Reading a minibinder's interface with a bacterial response regulator

An aspartate sits amid the methionines, isoleucine and valine of one helix, a negative charge on an otherwise rather greasy stretch. That helix and nearby loops form our site on the target, a two-component system response regulator from candidate phyla bacteria.

Target sequence: MIATEVKILVVEDENIVAMDIKCMLMKLGYDVLGVVSNGEHAVKQAEIMSPDLILMDIIIKGSIDGIEAACRIRTKFKIPIIFLTAHSDQKTRQRAKMAEPNGYLLKPFHEAELDQVIKLSLGPKAN

Starting binder, 66 residues: QKKKRKANRFRTRKLETRLQYLIRAANNLYFLEKNKEKYGYSDEELKEAREYYEKNLEELKYLLGL

Predicted complex (target, then binder):
């Protein structure tokens, strides 16, 4: 029972991981707008759904990865993006850092970690 | 002997991570089933998710020799 909730788009192509993230978000009281599994769809859905925040897996299927998708989204919108990362090579980590995300999380992560990074990425609510 | 032990430790860590997600998936399904009306899940959606979970669990059991 939450009168106001943050609306989050999840970009993750592993269904079991996506379900885990979605459940953590719901338990924390966030509104999960959807789960998308590739970067091009993520860009399209960010425009359509206007989320307050995006959880973006760096390595996803499709023609563009999560970093490229994040760059495209930031060109048009001011939506905070948190990268979800696994153990990846140094090139990918450098690309992610150069994109200057609002936060990032190493998978697997726990509920408290997720909540903390989301709150830091949104900053103080100034309504 | 030594090389097999290194490969077993690496494989065990990879399988442990996958097991962590599968354990979470079981808890997540239980949570969703208890709260399906609150979050707008249909019985068909939950059945599909459980079948997916069971398929992944059977695969992991096979890989672990169980």
């Amino acid at each position: 029972m939450i009168a106001t909730e943050v609306k989050i788009l999840v970009v993750e192509d592993e269904n079991i991981v996506a379900m885990d993230i979605k459940c953590m978000l719901m338990k924390l009281g966030y509104d999960v707008l959807g789960v998308v599994s590739n970067g091009e769809h993520a860009v399209k859905q960010a425009e359509i759904m206007s989320p307050d925040l995006i959880l973006m897996d760096i390595i996803i299927k499709g023609s563009i990865d999560g970093i490229e998708a994040a760059c495209r989204i930031r060109t048009k919108f001011k939506i905070p993006i948190i990268f979800l990362t696994a153990h990846s090579d140094q090139k990918t980590r450098q690309r992610a850092k150069m994109a200057e995300p609002n936060g990032y999380l190493l998978k697997p992560f726990h509920e408290a970690e997720l909540d903390q990074v989301i709150k830091l990425s949104l900053g103080p609510k100034a309504n | 002997q030594k090389k097999k032990r290194k490969a077993n430790r690496f494989r065990t860590r990879k399988l442990e991570t996958r097991l962590q997600y599968l354990i979470r998936a079981a808890n997540n399904l239980y949570f969703l089933e208890k709260n399906k009306e609150k979050y707008g899940y249909s019985d068909e959606e939950l059945k599909e998710a459980r079948e997916y979970y069971e398929k992944n669990l059977e695969e992991l059991k096979y890989l672990l020799g169980l």

None of these binders has been made or assayed; all structures and outcomes are computed.

The binder's first helix carries Tyr21, Arg24 and Asn28 toward the target's Asp20. A loop bearing Tyr41 then leads into a second helix, which reaches the target's Asn15 and Ile16. Every mutation is in the binder, and each variant is built on and compared with the current lead, initially the starting design.

Is Ala25→Lys with Tyr41→Met a predicted improvement in binding?

Result: No, a step backward. Ala25 grazes the target's Ile16 and Met19, while Tyr41 lies against its Met26 and hydrogen-bonds to its Lys22. The variant cannot be placed reliably. A long, charged lysine may fit poorly beside those hydrophobic residues, but the lost ring could also matter.

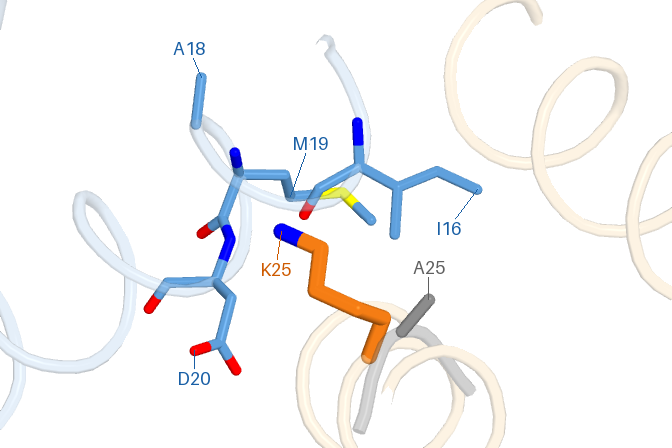
Ala25→Lys laid onto the earlier pose, with the old side chain gray, the new one orange, and target residues including Ile16 and Met19 blue. Here and below, any dashes link polar atoms that lie close in one sampled model; the discussion ignores those that don't recur across predictions.

Would Phe31→Trp with Tyr41→Phe be expected to mature affinity?

Result: Yes, predicted affinity rises, and this becomes the current lead. Phe31 rests on the target's Lys27; the larger tryptophan also reaches its Met26. Phe41 keeps its own contact with that methionine but gives up the hydrogen bond to the target's Lys22. Aromatic rings suit methionine's polarizable sulfur, so fuller coverage may explain the gain.

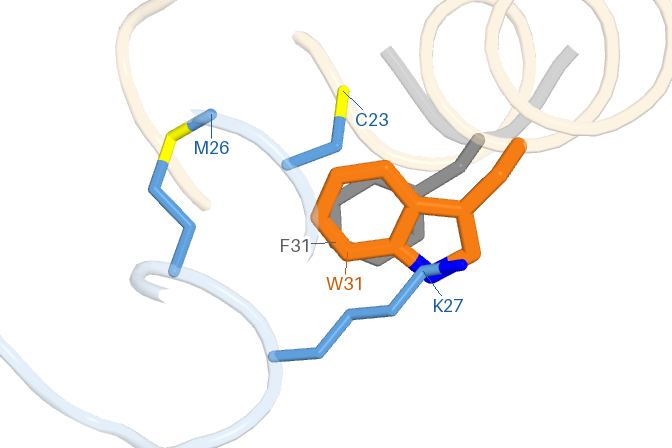
Phe31→Trp beside the target's Cys23, Met26 and Lys27.

Should we expect Ala25→Trp with Glu45→Ile to leave binding intact, or change it?

Result: Change it, much for the worse in the prediction. In the current lead, Ala25 nestles against the target's Ile16, and Glu45, on the second helix, brushes its Lys22. No dependable binding position emerges. Tryptophan probably crowds the alanine's space, though removing an acid near a lysine may contribute.

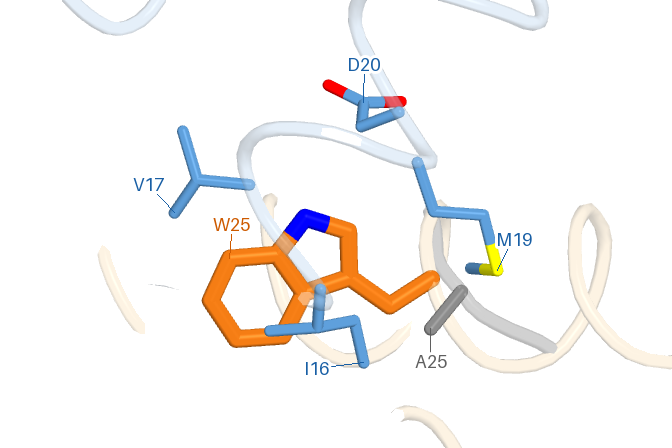
Ala25→Trp with the target's Ile16, Val17, Met19 and Asp20.

Does Phe10→Glu with Gln20→Ile improve on the current lead's modelled binding?

Result: Yes, and both mutations are kept. Position 10, early in the first helix, makes no lasting target contact either way. Gln20 only skims the target's Pro108, whereas isoleucine settles against it. A hydrophobic side chain meeting proline's nonpolar ring is the likelier explanation, although the mutations are not tried separately.

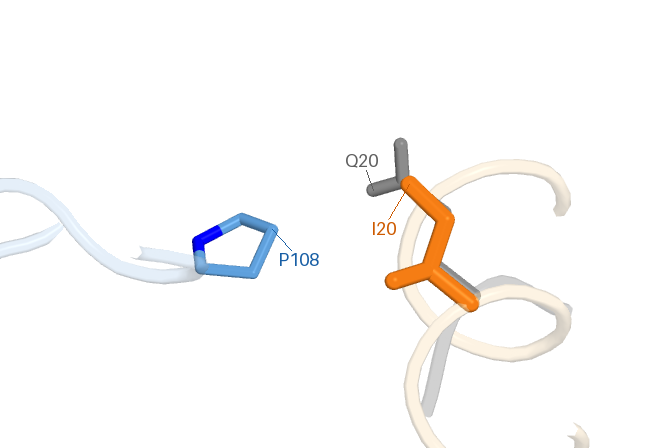
Gln20→Ile beside the target's Pro108.

Would Tyr21→Val with Phe41→Tyr count as affinity-maturing in the prediction?

Result: No, predicted affinity erodes sharply. Tyr21 spans the target's Ile16, Val17, Asp20 and Pro108, linking helix and loop, and Phe41 covers its Met26. The variant's placement is uncertain. Since the starting design accommodates tyrosine at 41, suspicion falls on valine, probably too short to bridge that gap.

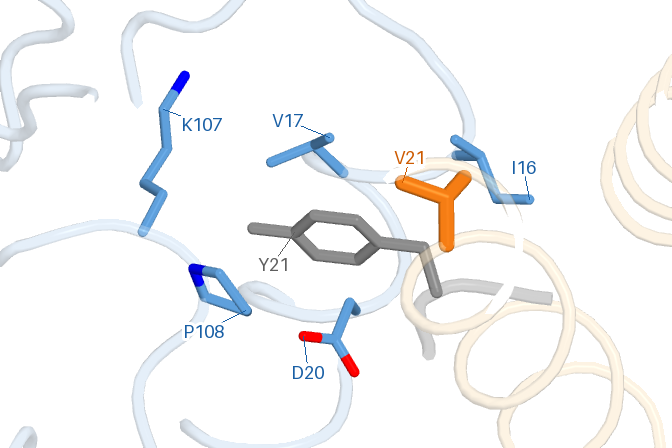
Tyr21→Val laid onto the earlier pose, near the target's Ile16, Val17, Asp20 and Pro108.

Should we expect binding to stay as it is after Arg24→Leu with Leu32→Phe?

Result: No, modelled binding becomes far worse, with no trustworthy arrangement of the pair. Arg24 forms a salt bridge with the target's Asp20 and hydrogen-bonds to its His110 and the backbone of its Phe109. Leucine's side chain can do none of this. Phenylalanine might also crowd the target's Met19 and Cys23, where Leu32 sits.

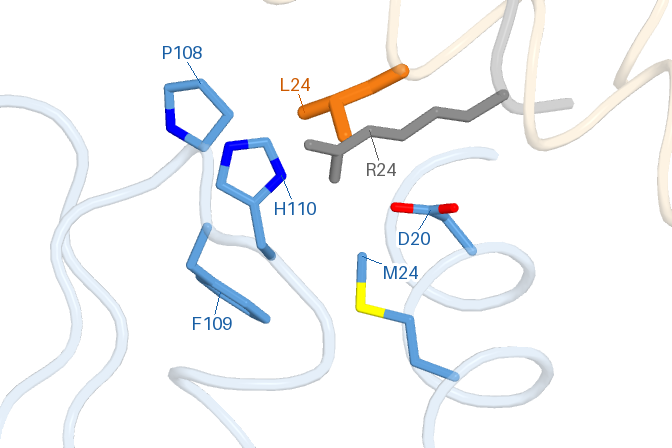
Arg24→Leu with the target's Asp20, Phe109 and His110.

Is the combination of Tyr21→Leu, Asn28→Leu, Leu32→Ile and Phe41→Trp a predicted improvement?

Result: No, it is a step backward, and the binder shifts. Leu21 retains only the target's Pro108. Leu28 trades asparagine's hydrogen bond to the target's Asp20 for nonpolar contact along that helix. Ile32 loosens on the target's Met19 and Cys23, and Trp41 moves onto them from its Met26. Arg24 also loses its backbone hydrogen bond. New contacts appear elsewhere, but apparently do not compensate.

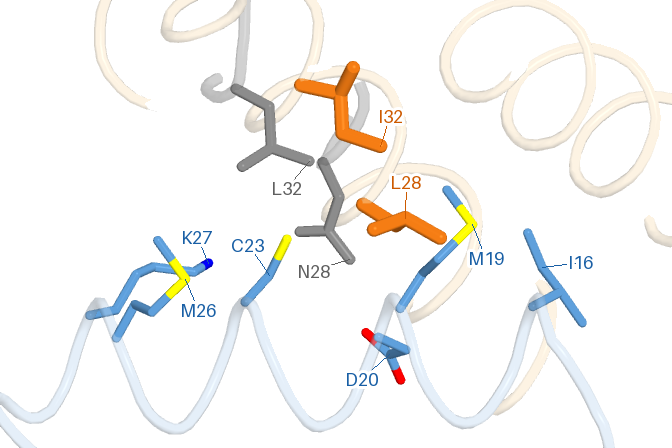
Asn28→Leu and Leu32→Ile with the target's Met19, Asp20 and Cys23.

Would Tyr21→Glu with Leu22→Phe be predicted to mature affinity?

Result: No, computed affinity falls steeply, and the binder finds no convincing position. Glutamate replaces the bridging ring with a negative charge near the target's Asp20, which plausibly costs packing and adds repulsion. Leu22 has only glancing contact with the target's Ile16, and phenylalanine's share of the loss is unknown.

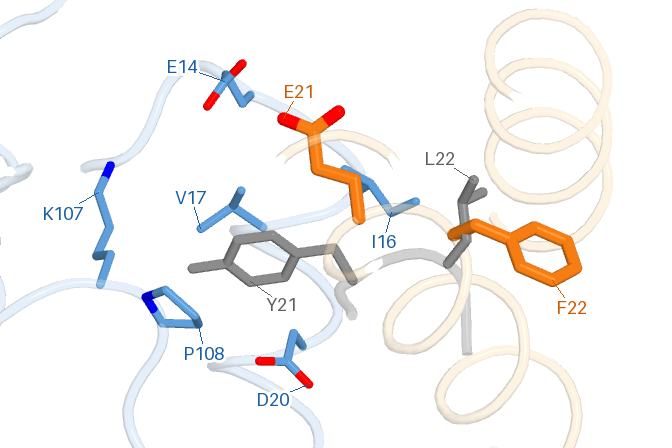
Tyr21→Glu and Leu22→Phe laid onto the earlier pose, near the target's Ile16, Val17, Asp20 and Pro108.

Should we expect Arg24→His with Tyr52→Trp to preserve binding, or alter it?

Result: Alter it, greatly for the worse by prediction, leaving the complex unresolved. Histidine is shorter than arginine and mostly neutral, so it is unlikely to reproduce the salt bridge to the target's Asp20. On the second helix, tryptophan adds bulk where Tyr52 meets the target's Asn15.

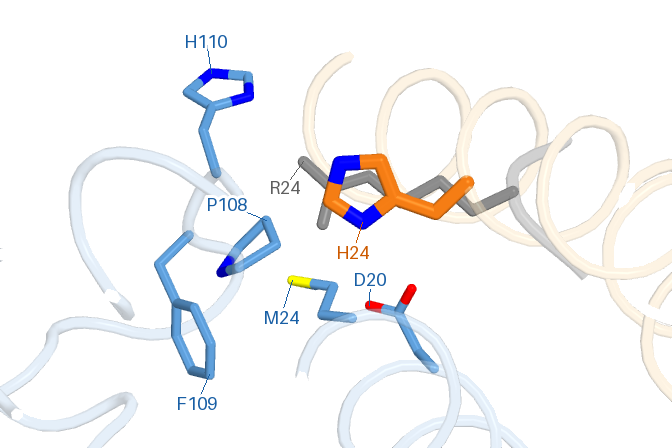
Arg24→His with the target's Asp20, Phe109 and His110.

Is Arg24→Asn, again with Tyr52→Trp, a modelled improvement over the current lead?

Result: No, a step backward, though smaller than with histidine. Asn24 touches the target's Met24 and keeps the hydrogen bond to its Phe109 backbone, but loses its Asp20 and His110. The binder shifts: Trp52 meets the target's Ile16 and hydrogen-bonds to its Asp20, while Tyr21 slips off that aspartate and the target's Val17. Asparagine seems to do only part of arginine's job.

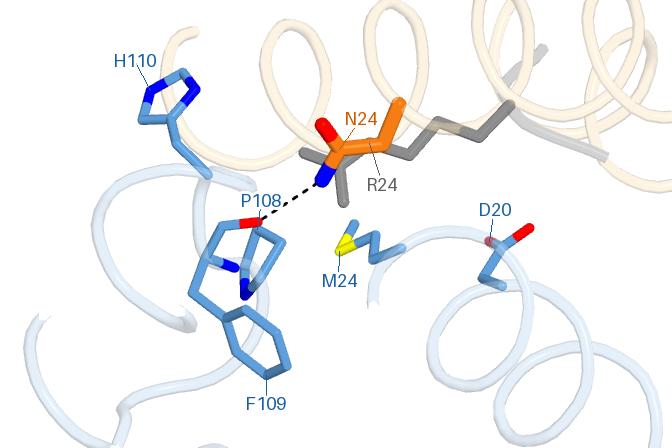
Arg24→Asn with the target's Asp20, Met24 and Phe109.

Would Arg24→Gln with Phe41→Tyr be expected to strengthen affinity?

Result: No, predicted affinity erodes severely, and no reliable complex forms. Glutamine can donate hydrogen bonds but offers no positive charge to the target's Asp20. Tyrosine merely restores the starting residue beside its Met26, so losing arginine is the likelier cause. The contacts do not explain why the asparagine variant suffers less.

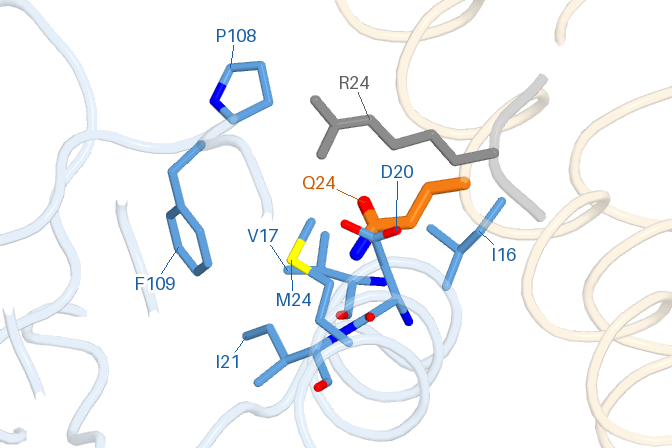
Arg24→Gln laid onto the earlier pose, near the target's Asp20, Met24 and Phe109.

Should we expect Arg13→His with Leu22→Val to leave binding intact, or change it?

Result: Leave it intact, as modelled, so the current lead stays. Arg13 just reaches the target's His87, and histidine sits more snugly there. Valine, like Leu22, only skims the target's Ile16. Both positions seem peripheral.

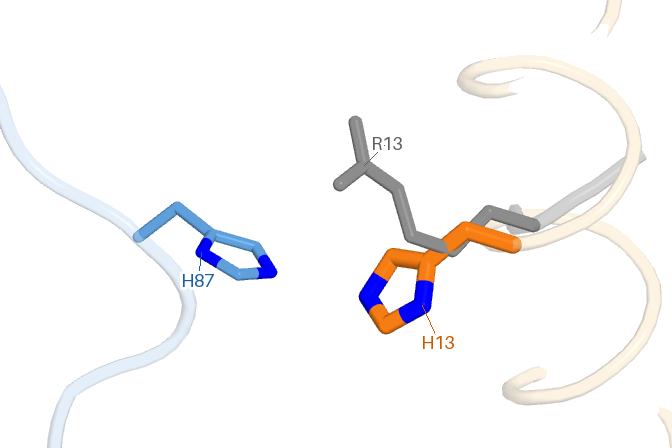
Arg13→His beside the target's His87.

Does Arg13→Phe with Tyr39→Leu improve predicted binding?

Result: No, it is a step backward. Phenylalanine also lies closer than arginine to the target's His87. At the end of the first helix, leucine touches the target's Met26 lightly, as Tyr39 does in the current lead. These contacts do not account for the loss.

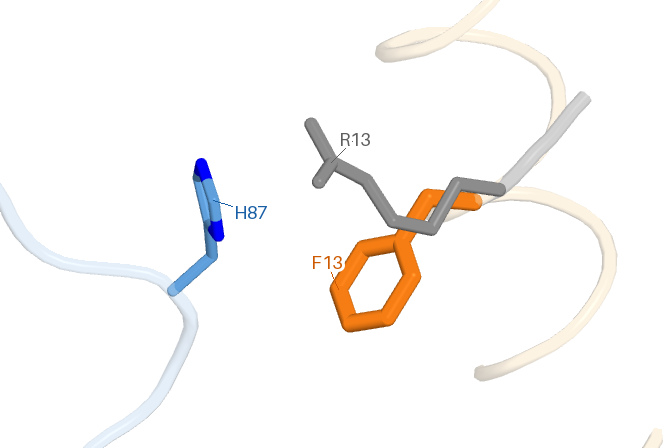
Arg13→Phe beside the target's His87.

Would Leu29→Ile with Tyr52→Ala be considered affinity-maturing in the model?

Result: Yes, predicted affinity improves, giving a new current lead. Neither Leu29 nor Ile29 holds a steady target contact here. Ala52 still meets the target's Asn15 despite losing the ring. A small residue may let the second helix settle more easily, consistent with both tryptophan variants faring poorly, but position 52 never changes alone.

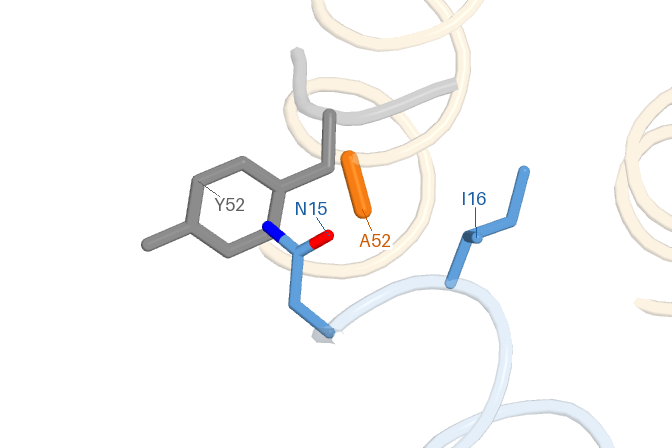
Tyr52→Ala with the target's Asn15 and Ile16.

Should we expect Arg18→Gln, Leu32→Met, Lys34→Glu and Tyr39→Phe together to leave binding unchanged?

Result: No, predicted binding changes for the better, and all four carry forward. Positions 18 and 34 stay clear of the target before and after. Met32 keeps leucine's contact with the target's Cys23, Phe39 keeps tyrosine's with its Met26, and Trp31 now reaches that cysteine too. Flexible methionine may let this hydrophobic cluster fit better, though no single mutation can take the credit.

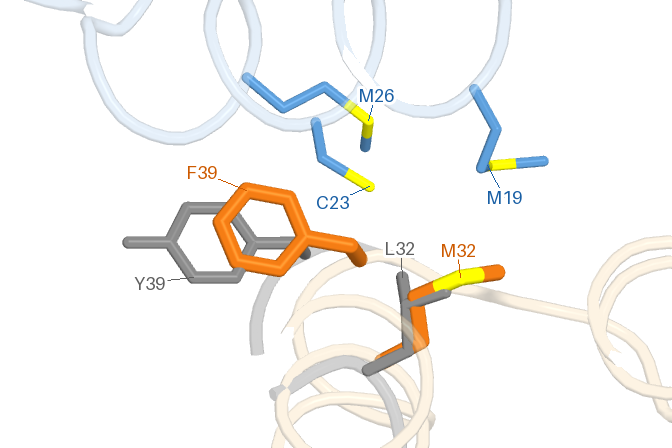
Leu32→Met and Tyr39→Phe with the target's Met19, Cys23 and Met26.

Is Tyr21→Trp with Phe39→Leu a computed improvement in binding?

Result: No, a step backward. Tryptophan keeps tyrosine's partners and adds the target's Lys107, but Leu39 has a looser hold on the target's Met26, and Asn28 loses a hydrogen bond to its Lys27. Both variants with leucine at 39 decline, which suggests a preference for a ring there without clearing the tryptophan.

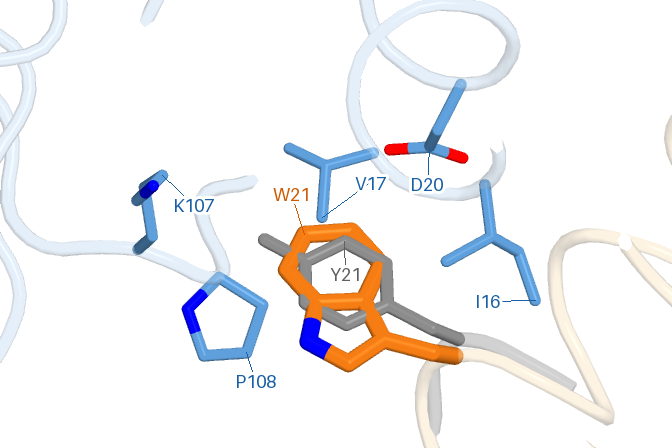
Tyr21→Trp with the target's Ile16, Val17, Asp20, Lys107 and Pro108.

Would Leu15→Ile with Ser42→Thr be expected to mature affinity?

Result: No, predicted affinity stays flat, and neither mutation is kept. Position 15 in the first helix and position 42 in the loop make no persistent target contact in either form. Asn28 loses its hydrogen bond to the target's Asp20, at no evident cost.

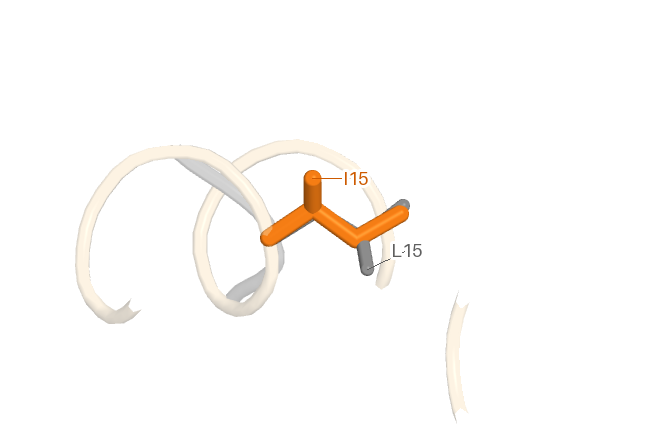
Leu15→Ile, with no target residue near enough to be drawn.

The best design therefore carries Phe10→Glu, Arg18→Gln, Gln20→Ile, Leu29→Ile, Phe31→Trp, Leu32→Met, Lys34→Glu, Tyr39→Phe, Tyr41→Phe and Tyr52→Ala. Its predicted binding is far better than the starting design's, and its interface is modelled with confidence.

Final binder: QKKKRKANRERTRKLETQLIYLIRAANNIYWMEENKEKFGFSDEELKEAREAYEKNLEELKYLLGL

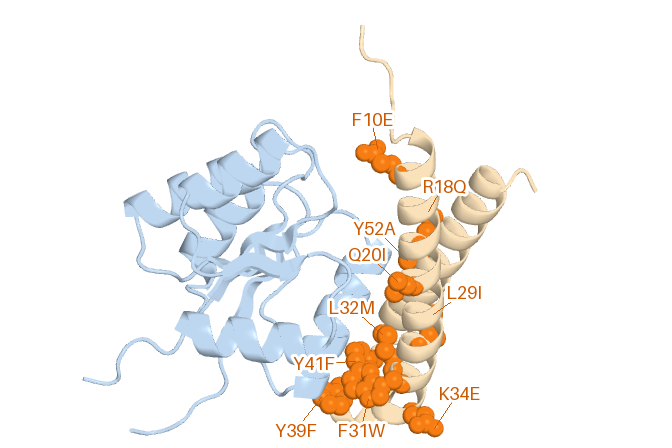
The whole final complex, target pale blue and binder pale orange, with side chains that differ from the start as orange spheres.

What, then, does this target want? The predictions favor arginine at binder position 24, pairing with the target's Asp20 and hydrogen-bonding to its Phe109 backbone and His110. They favor tyrosine at 21, spanning the target's Ile16, Val17, Asp20 and Pro108, with hydrophobic Ile20 also on that proline. Around the target's Cys23, Met26 and Lys27, they favor a cluster of Trp31, Met32, Phe39 and Phe41, with polar Asn28 alongside. Small alanines at 25 and 52 suit the approach to the target's Ile16, and Glu45 supplies a salt bridge to its Lys22.

Since mutations always come in groups, the warnings are inferences: the predictions disfavor replacing Arg24 or Tyr21, adding bulk or charge at 25, tryptophan at 52, and leucine at 39.